Mutational scan of a minibinder against internal virion protein A

Target, internal virion protein A (possibly a single domain of it): MRLIKATEAHLKAAAADLCASDLQEFHCMKAGRDPRDVLPEAIDEHAQAIVVGSLVLAVGGHTNLGIWFVTTNVVHMLTRAERFQFYRLLKQNLERVKQRSPSPKTNWVSVDNHAHIRLLTKLGASFNEGIFMSPAGFAFKQFWL

Starting binder, 63 residues: MTKTQKFITHMFRIVVEHLKKKGLDPKDDKIMDKYAHVFGLKDWEEMKEWIEAEGLEYLLDEI

Predicted structure:
């Protein structure tokens, strides 16, 4: 399992294989939203991937203000030891991001994306009180890392 | 304002202030596209649509 610079091919592969909770979150942002139309547009010099052999487990990136990542169905194939390694790589990437761009990082998460909220919590995220409504009319929470 | 409107207003103004502080142009669509991705939006055009749908189009006059 390795943390590497993402390619457009990694983003396309992730967009085609998002885990159910992350795929549902794309639909909660805008009805009928296809992650294949959005996720590859996020390619830049900050994009990173976590890979298991040839399989894409996660992709993500950052700006000076925001941080994002999505997880694929590869997560369901992980052993307990591999899940621990995944958390260590997510934390390592967060530390890398904070060293390169030390300002606080934020984004939002669907209140129904329980798996992603658990990952964010384990990474040390704090969540703002209250919710806001997406363009599709679903509830989201802002978080800070 | 609604919590959604407060959130959009706060985030938009932080982004614009940060760009001006770095000497970058907040009217540059390519720069604004990168910040739209922070919100899980396709591009700056989609972000503008959301701003307008929330009745916040006056924010677009501030850049």
């Amino acid at each position: 399992m390795r943390l590497i610079k993402a390619t457009e091919a990694h983003l396309k592969a992730a967009a085609a294989d998002l885990c159910a909770s992350d795929l549902q979150e794309f639909h909660c942002m805008k009805a009928g939203r296809d992650p294949r139309d959005v996720l590859p547009e996020a390619i830049d010099e900050h994009a990173q991937a976590i890979v298991v052999g040839s399989l894409v487990l996660a992709v993500g990136g950052h700006t000076n203000l925001g941080i994002w990542f999505v997880t694929t169905n590869v997560v369901h194939m992980l052993t307990r030891a591999e899940r621990f390694q995944f958390y260590r790589l997510l934390k390592q990437n967060l530390e890398r991001v904070k060293q390169r761009s030390p300002s606080p990082k934020t984004n939002w998460v669907s209140v129904d994306n329980h798996a992603h909220i658990r990952l964010l919590t384990k990474l040390g995220a704090s969540f703002n009180e209250g919710i806001f409504m997406s363009p599709a009319g679903f509830a989201f929470k802002q978080f800070w890392l | 304002m609604t919590k959604t409107q407060k959130f959009i207003t706060h985030m938009f103004r932080i982004v614009v202030e940060h760009l001006k502080k770095k000497g970058l142009d907040p009217k540059d669509d390519k720069i604004m596209d990168k910040y739209a991705h922070v919100f899980g939006l396709k591009d700056w055009e989609e972000m503008k649509e959301w701003i307008e749908a929330e009745g916040l189009e006056y924010l677009l006059d501030e850049i």

No binding has been measured; every structure and outcome here is a computed prediction.

The site spans the target strands carrying G66, T106 to W108 and F132 to S134, with charged K30, R33, E41 and E45 nearby. Binder helix 1 lies against target L65, W108 and F132. Helix 2 meets target E45, T63, G66 and W108, and helix 3 reaches target K30, R33 and P135. Each mutant is built from and compared with the template, the best design so far.

1. F7->S is expected to weaken binding. Binder F7, in helix 1, rests against target W108, F132 and Q142, whereas the mutant has no reliable placement. Serine is small and polar, so it probably leaves this largely aromatic patch uncovered. F7 stays.

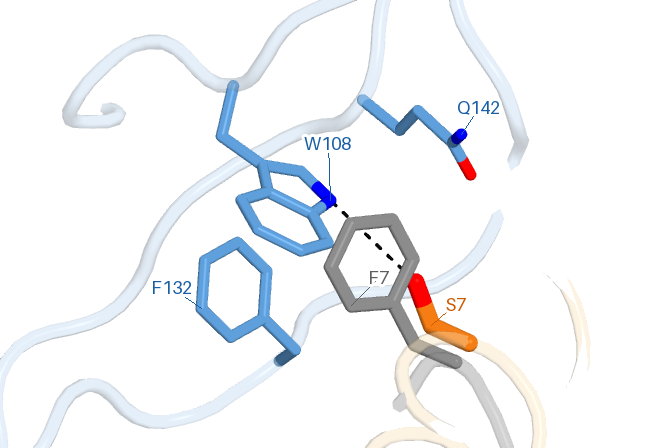
F7->S beside target W108, F132 and Q142, with the old side chain gray, the new one orange and target residues blue. Each close-up shows one of several predicted models, with close polar atoms joined by dashes; the description keeps to bonds found in a majority of the models.

2. The binder is modified through K20->R, and its predicted affinity holds steady. Neither side chain makes a lasting target contact from this helix 1 position, and the positive charge is conserved. The template keeps K20.

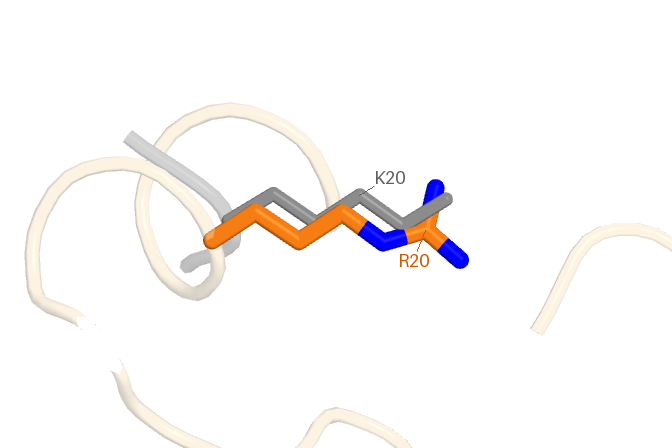
K20->R, with no target residue near enough to draw.

3. Adding E49->D should make no difference to predicted binding. This shortens an acidic side chain in helix 3, and neither version consistently engages the target. It is not carried forward.

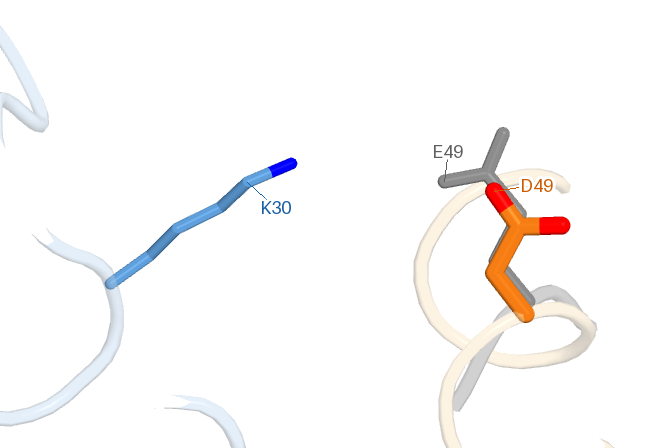
E49->D, with target K30.

4. F39->L versus the template in predicted binding: advantage to the template. Binder F39, in helix 2, packs against target W108 and makes a backbone hydrogen bond to it. With leucine, the docking becomes uncertain. Leucine is still hydrophobic, which suggests that the ring's size or flat shape matters. F39 stays.

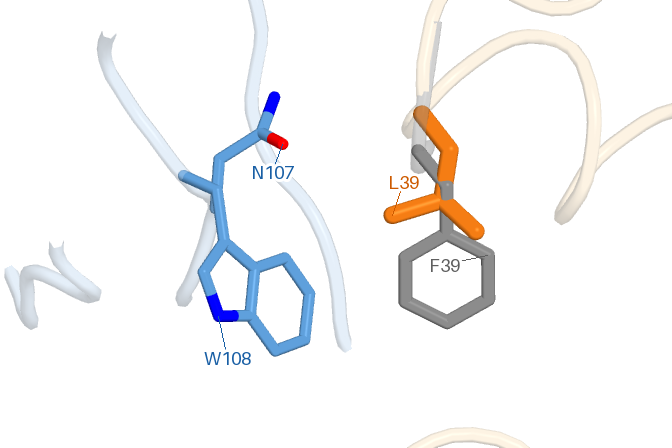
F39->L, with target N107 and W108.

5. Y35->L with E46->Q — predicted call: worse. Binder Y35 leans on target T63 and hydrogen-bonds to N64, while binder E46 forms salt bridges with target K30 and R33. The mutant finds no dependable binding mode. Losing the ring, the negative charge or both could be responsible, and neither mutation is kept.

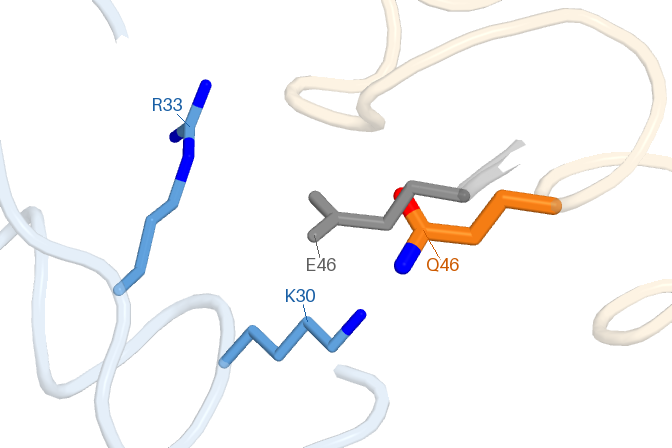
E46->Q, with target K30 and R33.

6. The binder with G40->D is predicted to bind less avidly than the template. Binder G40, in the loop after helix 2, hydrogen-bonds through its backbone to target R33. Although aspartate could in principle pair with arginine, the complex is poorly defined. The loop may need glycine's small size or backbone freedom. G40 stays.

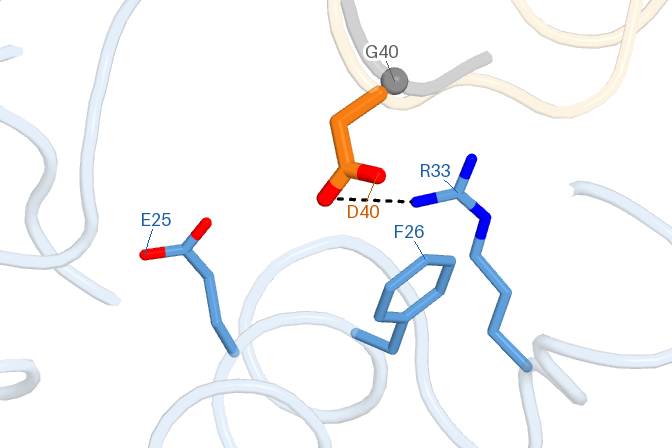
G40->D, with target E25, F26 and R33.

7. Y35->H is expected to leave binding as is. Histidine keeps the packing against target T63 but lacks the hydrogen bond to N64, which therefore looks dispensable. Helix 1 contacts also shift: binder M11 trades target L65 for W108, binder T4 loses target F132, and binder F7 loses target Q142. The template keeps Y35.

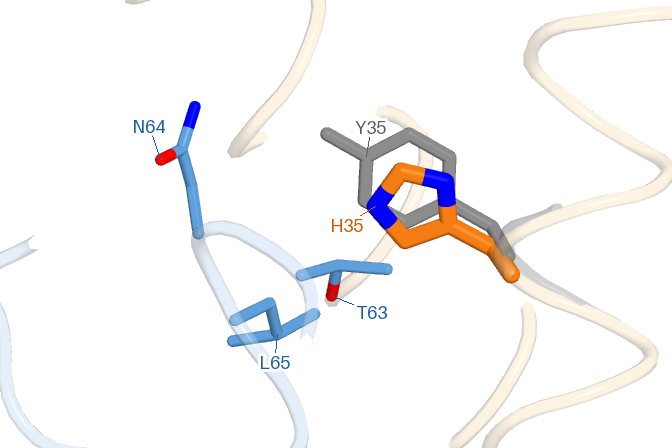
Y35->H, with target T63, N64 and L65.

8. With G40->V as the modification, predicted affinity falls. The template's backbone hydrogen bond to target R33 gives way to an uncertain complex. A charged and a hydrophobic replacement have now both fared worse, pointing to limited room or a backbone shape that suits glycine. G40 is retained.

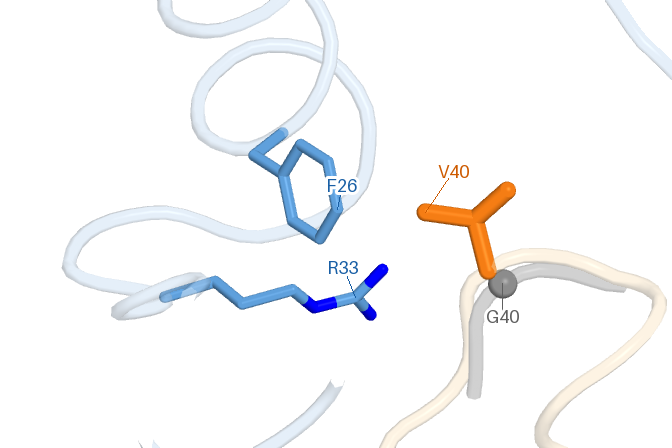
G40->V, with target F26 and R33.

9. Adding K42->L and E46->G should make modelled binding weaker. Binder K42, in the loop, only grazes target R33, D37 and V38, while binder E46 pairs with target K30 and R33. The mutant cannot be placed reliably. Glycine removes that carboxylate and may loosen helix 3, though an effect of the leucine cannot be excluded. Both mutations are dropped.

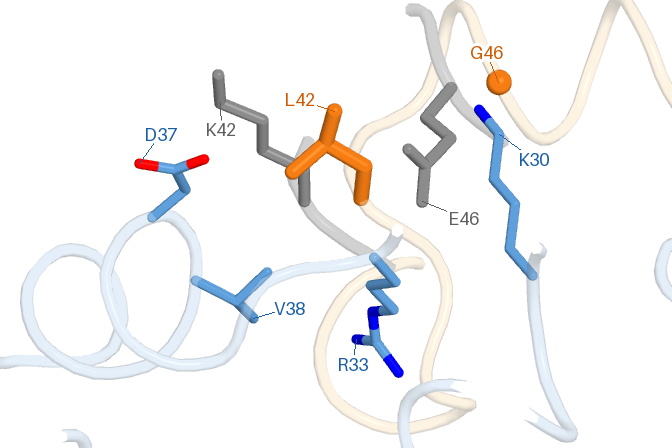
K42->L and E46->G, with target K30, R33, D37 and V38.

10. V38->N versus the template in computed binding: the template wins. Binder V38, in helix 2, sits against target G66 and makes a backbone hydrogen bond to target N107. No convincing complex emerges with asparagine, perhaps because burying a polar amide against the strands is costly. V38 stays.

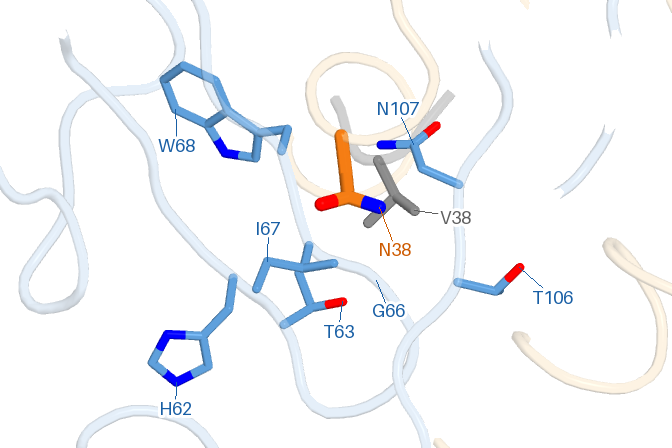
Binder V38->N, with target T63, G66, W68 and N107 among the residues drawn.

11. K3->Q — predicted call: better. Near the start of helix 1, lysine brushes target G130 and I131, and glutamine touches target I131 and F132 just as lightly. Farther away, binder F39 gains packing against target G66 and T106. That may reflect closer seating, but the local contacts do not explain the gain. This mutant becomes the template.

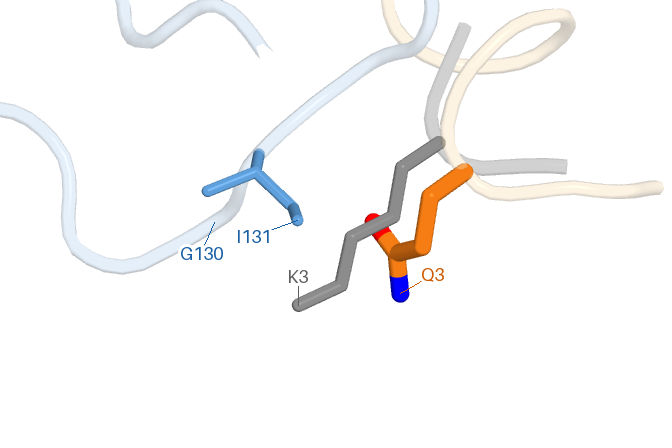
K3->Q, with target G130 and I131.

12. The binder with T4->F and V38->F is expected to bind far less avidly than the template. Binder T4 touches target F132 and hydrogen-bonds to the backbone of M133. Binder V38 now nestles among target T63, G66 and W68. The mutant has no trustworthy placement. Phenylalanine lacks threonine's hydroxyl and may overfill valine's space, but these effects cannot be separated. Neither mutation is kept.

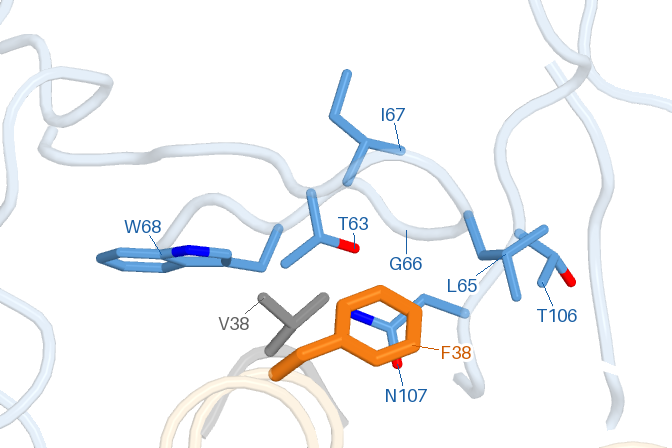
Binder V38->F, with target T63, G66, W68 and N107 among the residues drawn.

13. F7->Y is expected to weaken binding. Tyrosine meets the same target residues as phenylalanine, W108, F132 and Q142, so the contacts offer no explanation. One possibility is that the added hydroxyl is partly buried without a good partner. F7 stays.

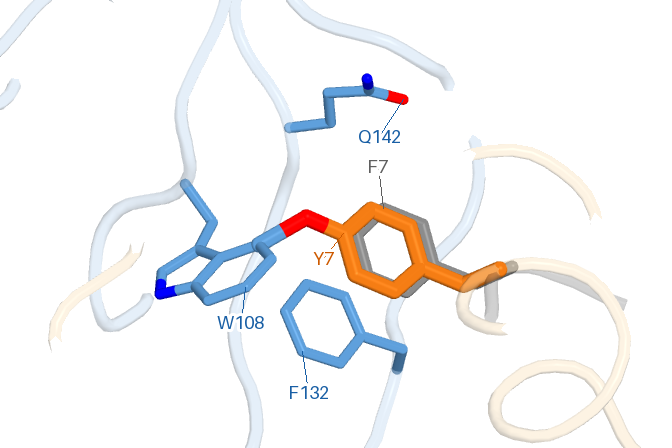
F7->Y, with target W108, F132 and Q142.

14. The binder is modified through K34->E and Y35->F, and its predicted affinity falls sharply. In the template both helix 2 residues touch target T63, and K34 forms a salt bridge with target E45. The mutant's docking is unresolved. Repulsion between the new glutamate and target D44 and E45 is a plausible cause, although the tyrosine hydroxyl disappears at the same time. Both mutations are discarded.

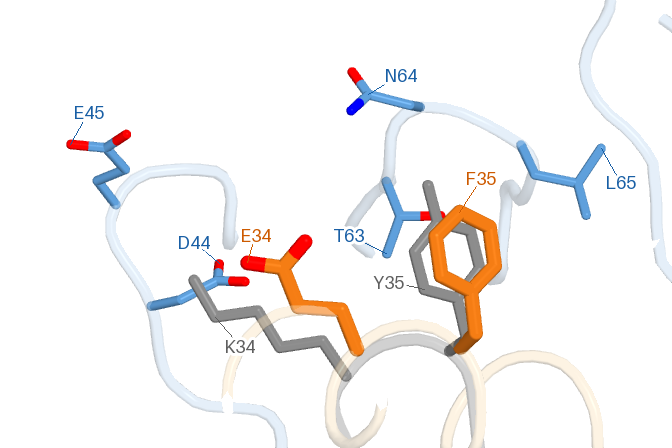
K34->E and Y35->F, with target D44, E45, T63, N64 and L65.

15. Adding K34->R and H37->R should make predicted binding tighter. Binder R34 keeps the contacts with target E45 and T63 and adds a salt bridge to D44. Binder R37 still lies against target E41, but loses histidine's hydrogen bond to that backbone and its contact with target A42. Binder W50 also loses target W108. Arginine's broad charged group at position 34 may suit the adjacent acids, though neither mutation is tested alone. Both enter the template.

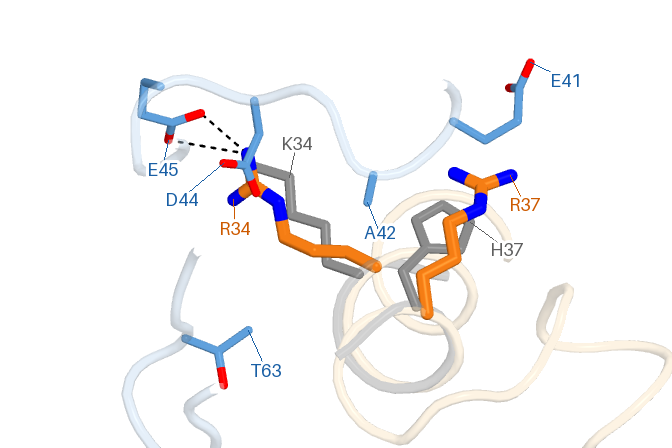
K34->R and H37->R, with target E41, A42, D44, E45 and T63.

16. D61->E versus the template in predicted binding: a tie. This helix 4 position has no persistent target contact with either acid. Binder Y35 picks up packing against target L65, without evident benefit. The template keeps D61.

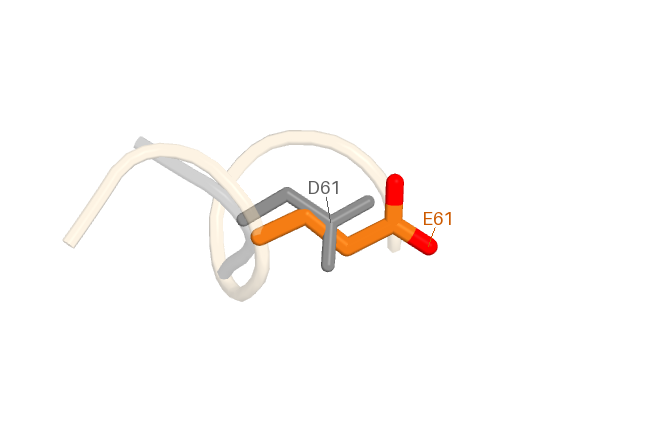
D61->E, with no target residue near enough to draw.

17. K22->E — predicted call: far better. Before and after, this helix 1 residue only skims target N64. The changes lie at the other end of the helix, where binder Q3 and F7 gain target M133 and binder T4 trades target F132 for P135. Binder F7 also loses target Q142, and binder F39 loses its backbone hydrogen bond to target W108. The charge reversal may alter how the helix settles, but no direct contact accounts for so large a gain. E22 joins the template.

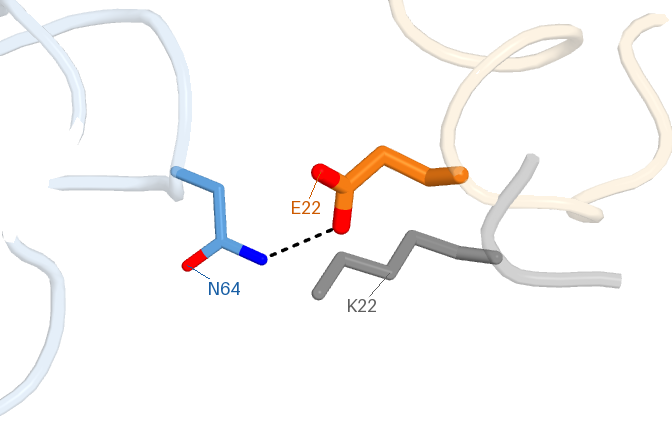
K22->E, with target N64.

18. The binder with E22->I and R34->W is predicted to bind far less avidly than the template. Binder E22 hardly reaches target N64, while binder R34 bridges target D44 and E45 and rests on T63. The mutant yields no reliable complex. Tryptophan cannot replace those salt bridges, and isoleucine removes the recently favored glutamate, so either could contribute. Neither is kept.

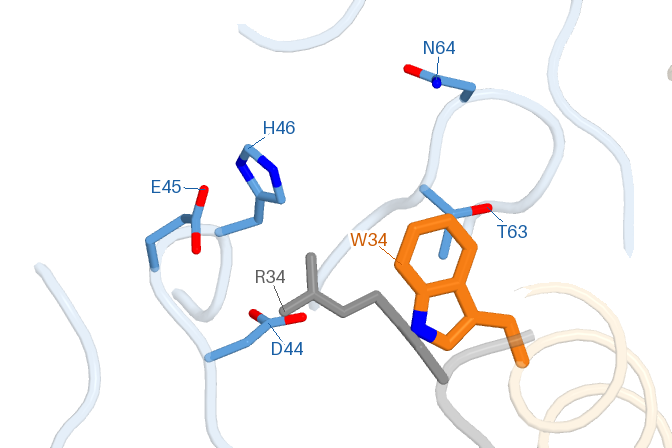
R34->W, with target D44, E45, H46, T63 and N64.

The best design is mutant 17, which carries K3->Q, K22->E, K34->R and H37->R. It is predicted to bind far better than the starting binder, and its interface is modelled with confidence.

Final binder: MTQTQKFITHMFRIVVEHLKKEGLDPKDDKIMDRYARVFGLKDWEEMKEWIEAEGLEYLLDEI

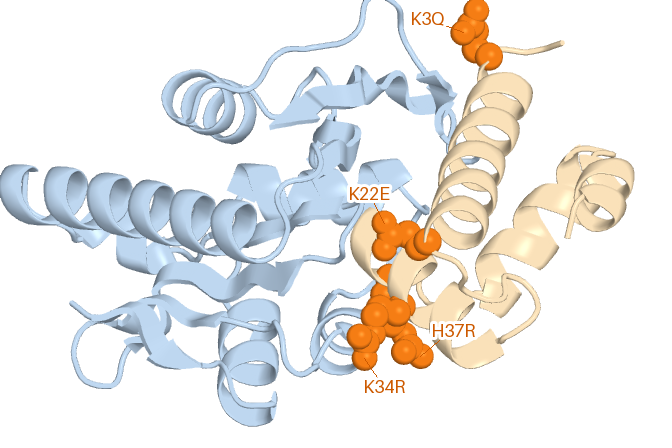
The final complex, with the target pale blue, the binder pale orange and side chains that differ from the start as orange spheres.

For this target, the predictions favor a closely fitted hydrophobic center flanked by complementary charges. At the center, they favor phenylalanine at binder position 7 against target W108 and F132, phenylalanine at 39 against target G66 and T106 to W108, and a compact valine at 38 beside target G66 and W68. Binder position 35 accepts tyrosine or histidine against target T63, and the loop does best with glycine at 40. Binder H10, M11, I14, H18 and W50 also line the final interface, but are untested.

At the flanks, the favored designs set binder R34 against target D44 and E45, binder R37 against target E41, and binder E46 against target K30 and R33. Binder T4 hydrogen-bonds to the backbone of target M133. Evidence for these four positions comes only from paired mutations. Glutamine at binder position 3 and especially glutamate at 22 improve predicted binding despite little direct contact, so the rim deserves attention, whereas conservative swaps at 20, 49 and 61 make no difference.

The predictions argue against shrinking or hydroxylating binder F7, replacing the F39 ring with leucine, putting a polar amide at 38 or adding a side chain at 40. With less certainty about the individual causes, they also disfavor bulky rings at binder positions 4 and 38, an acidic or aromatic residue at 34, and loss of the negative charge at 46.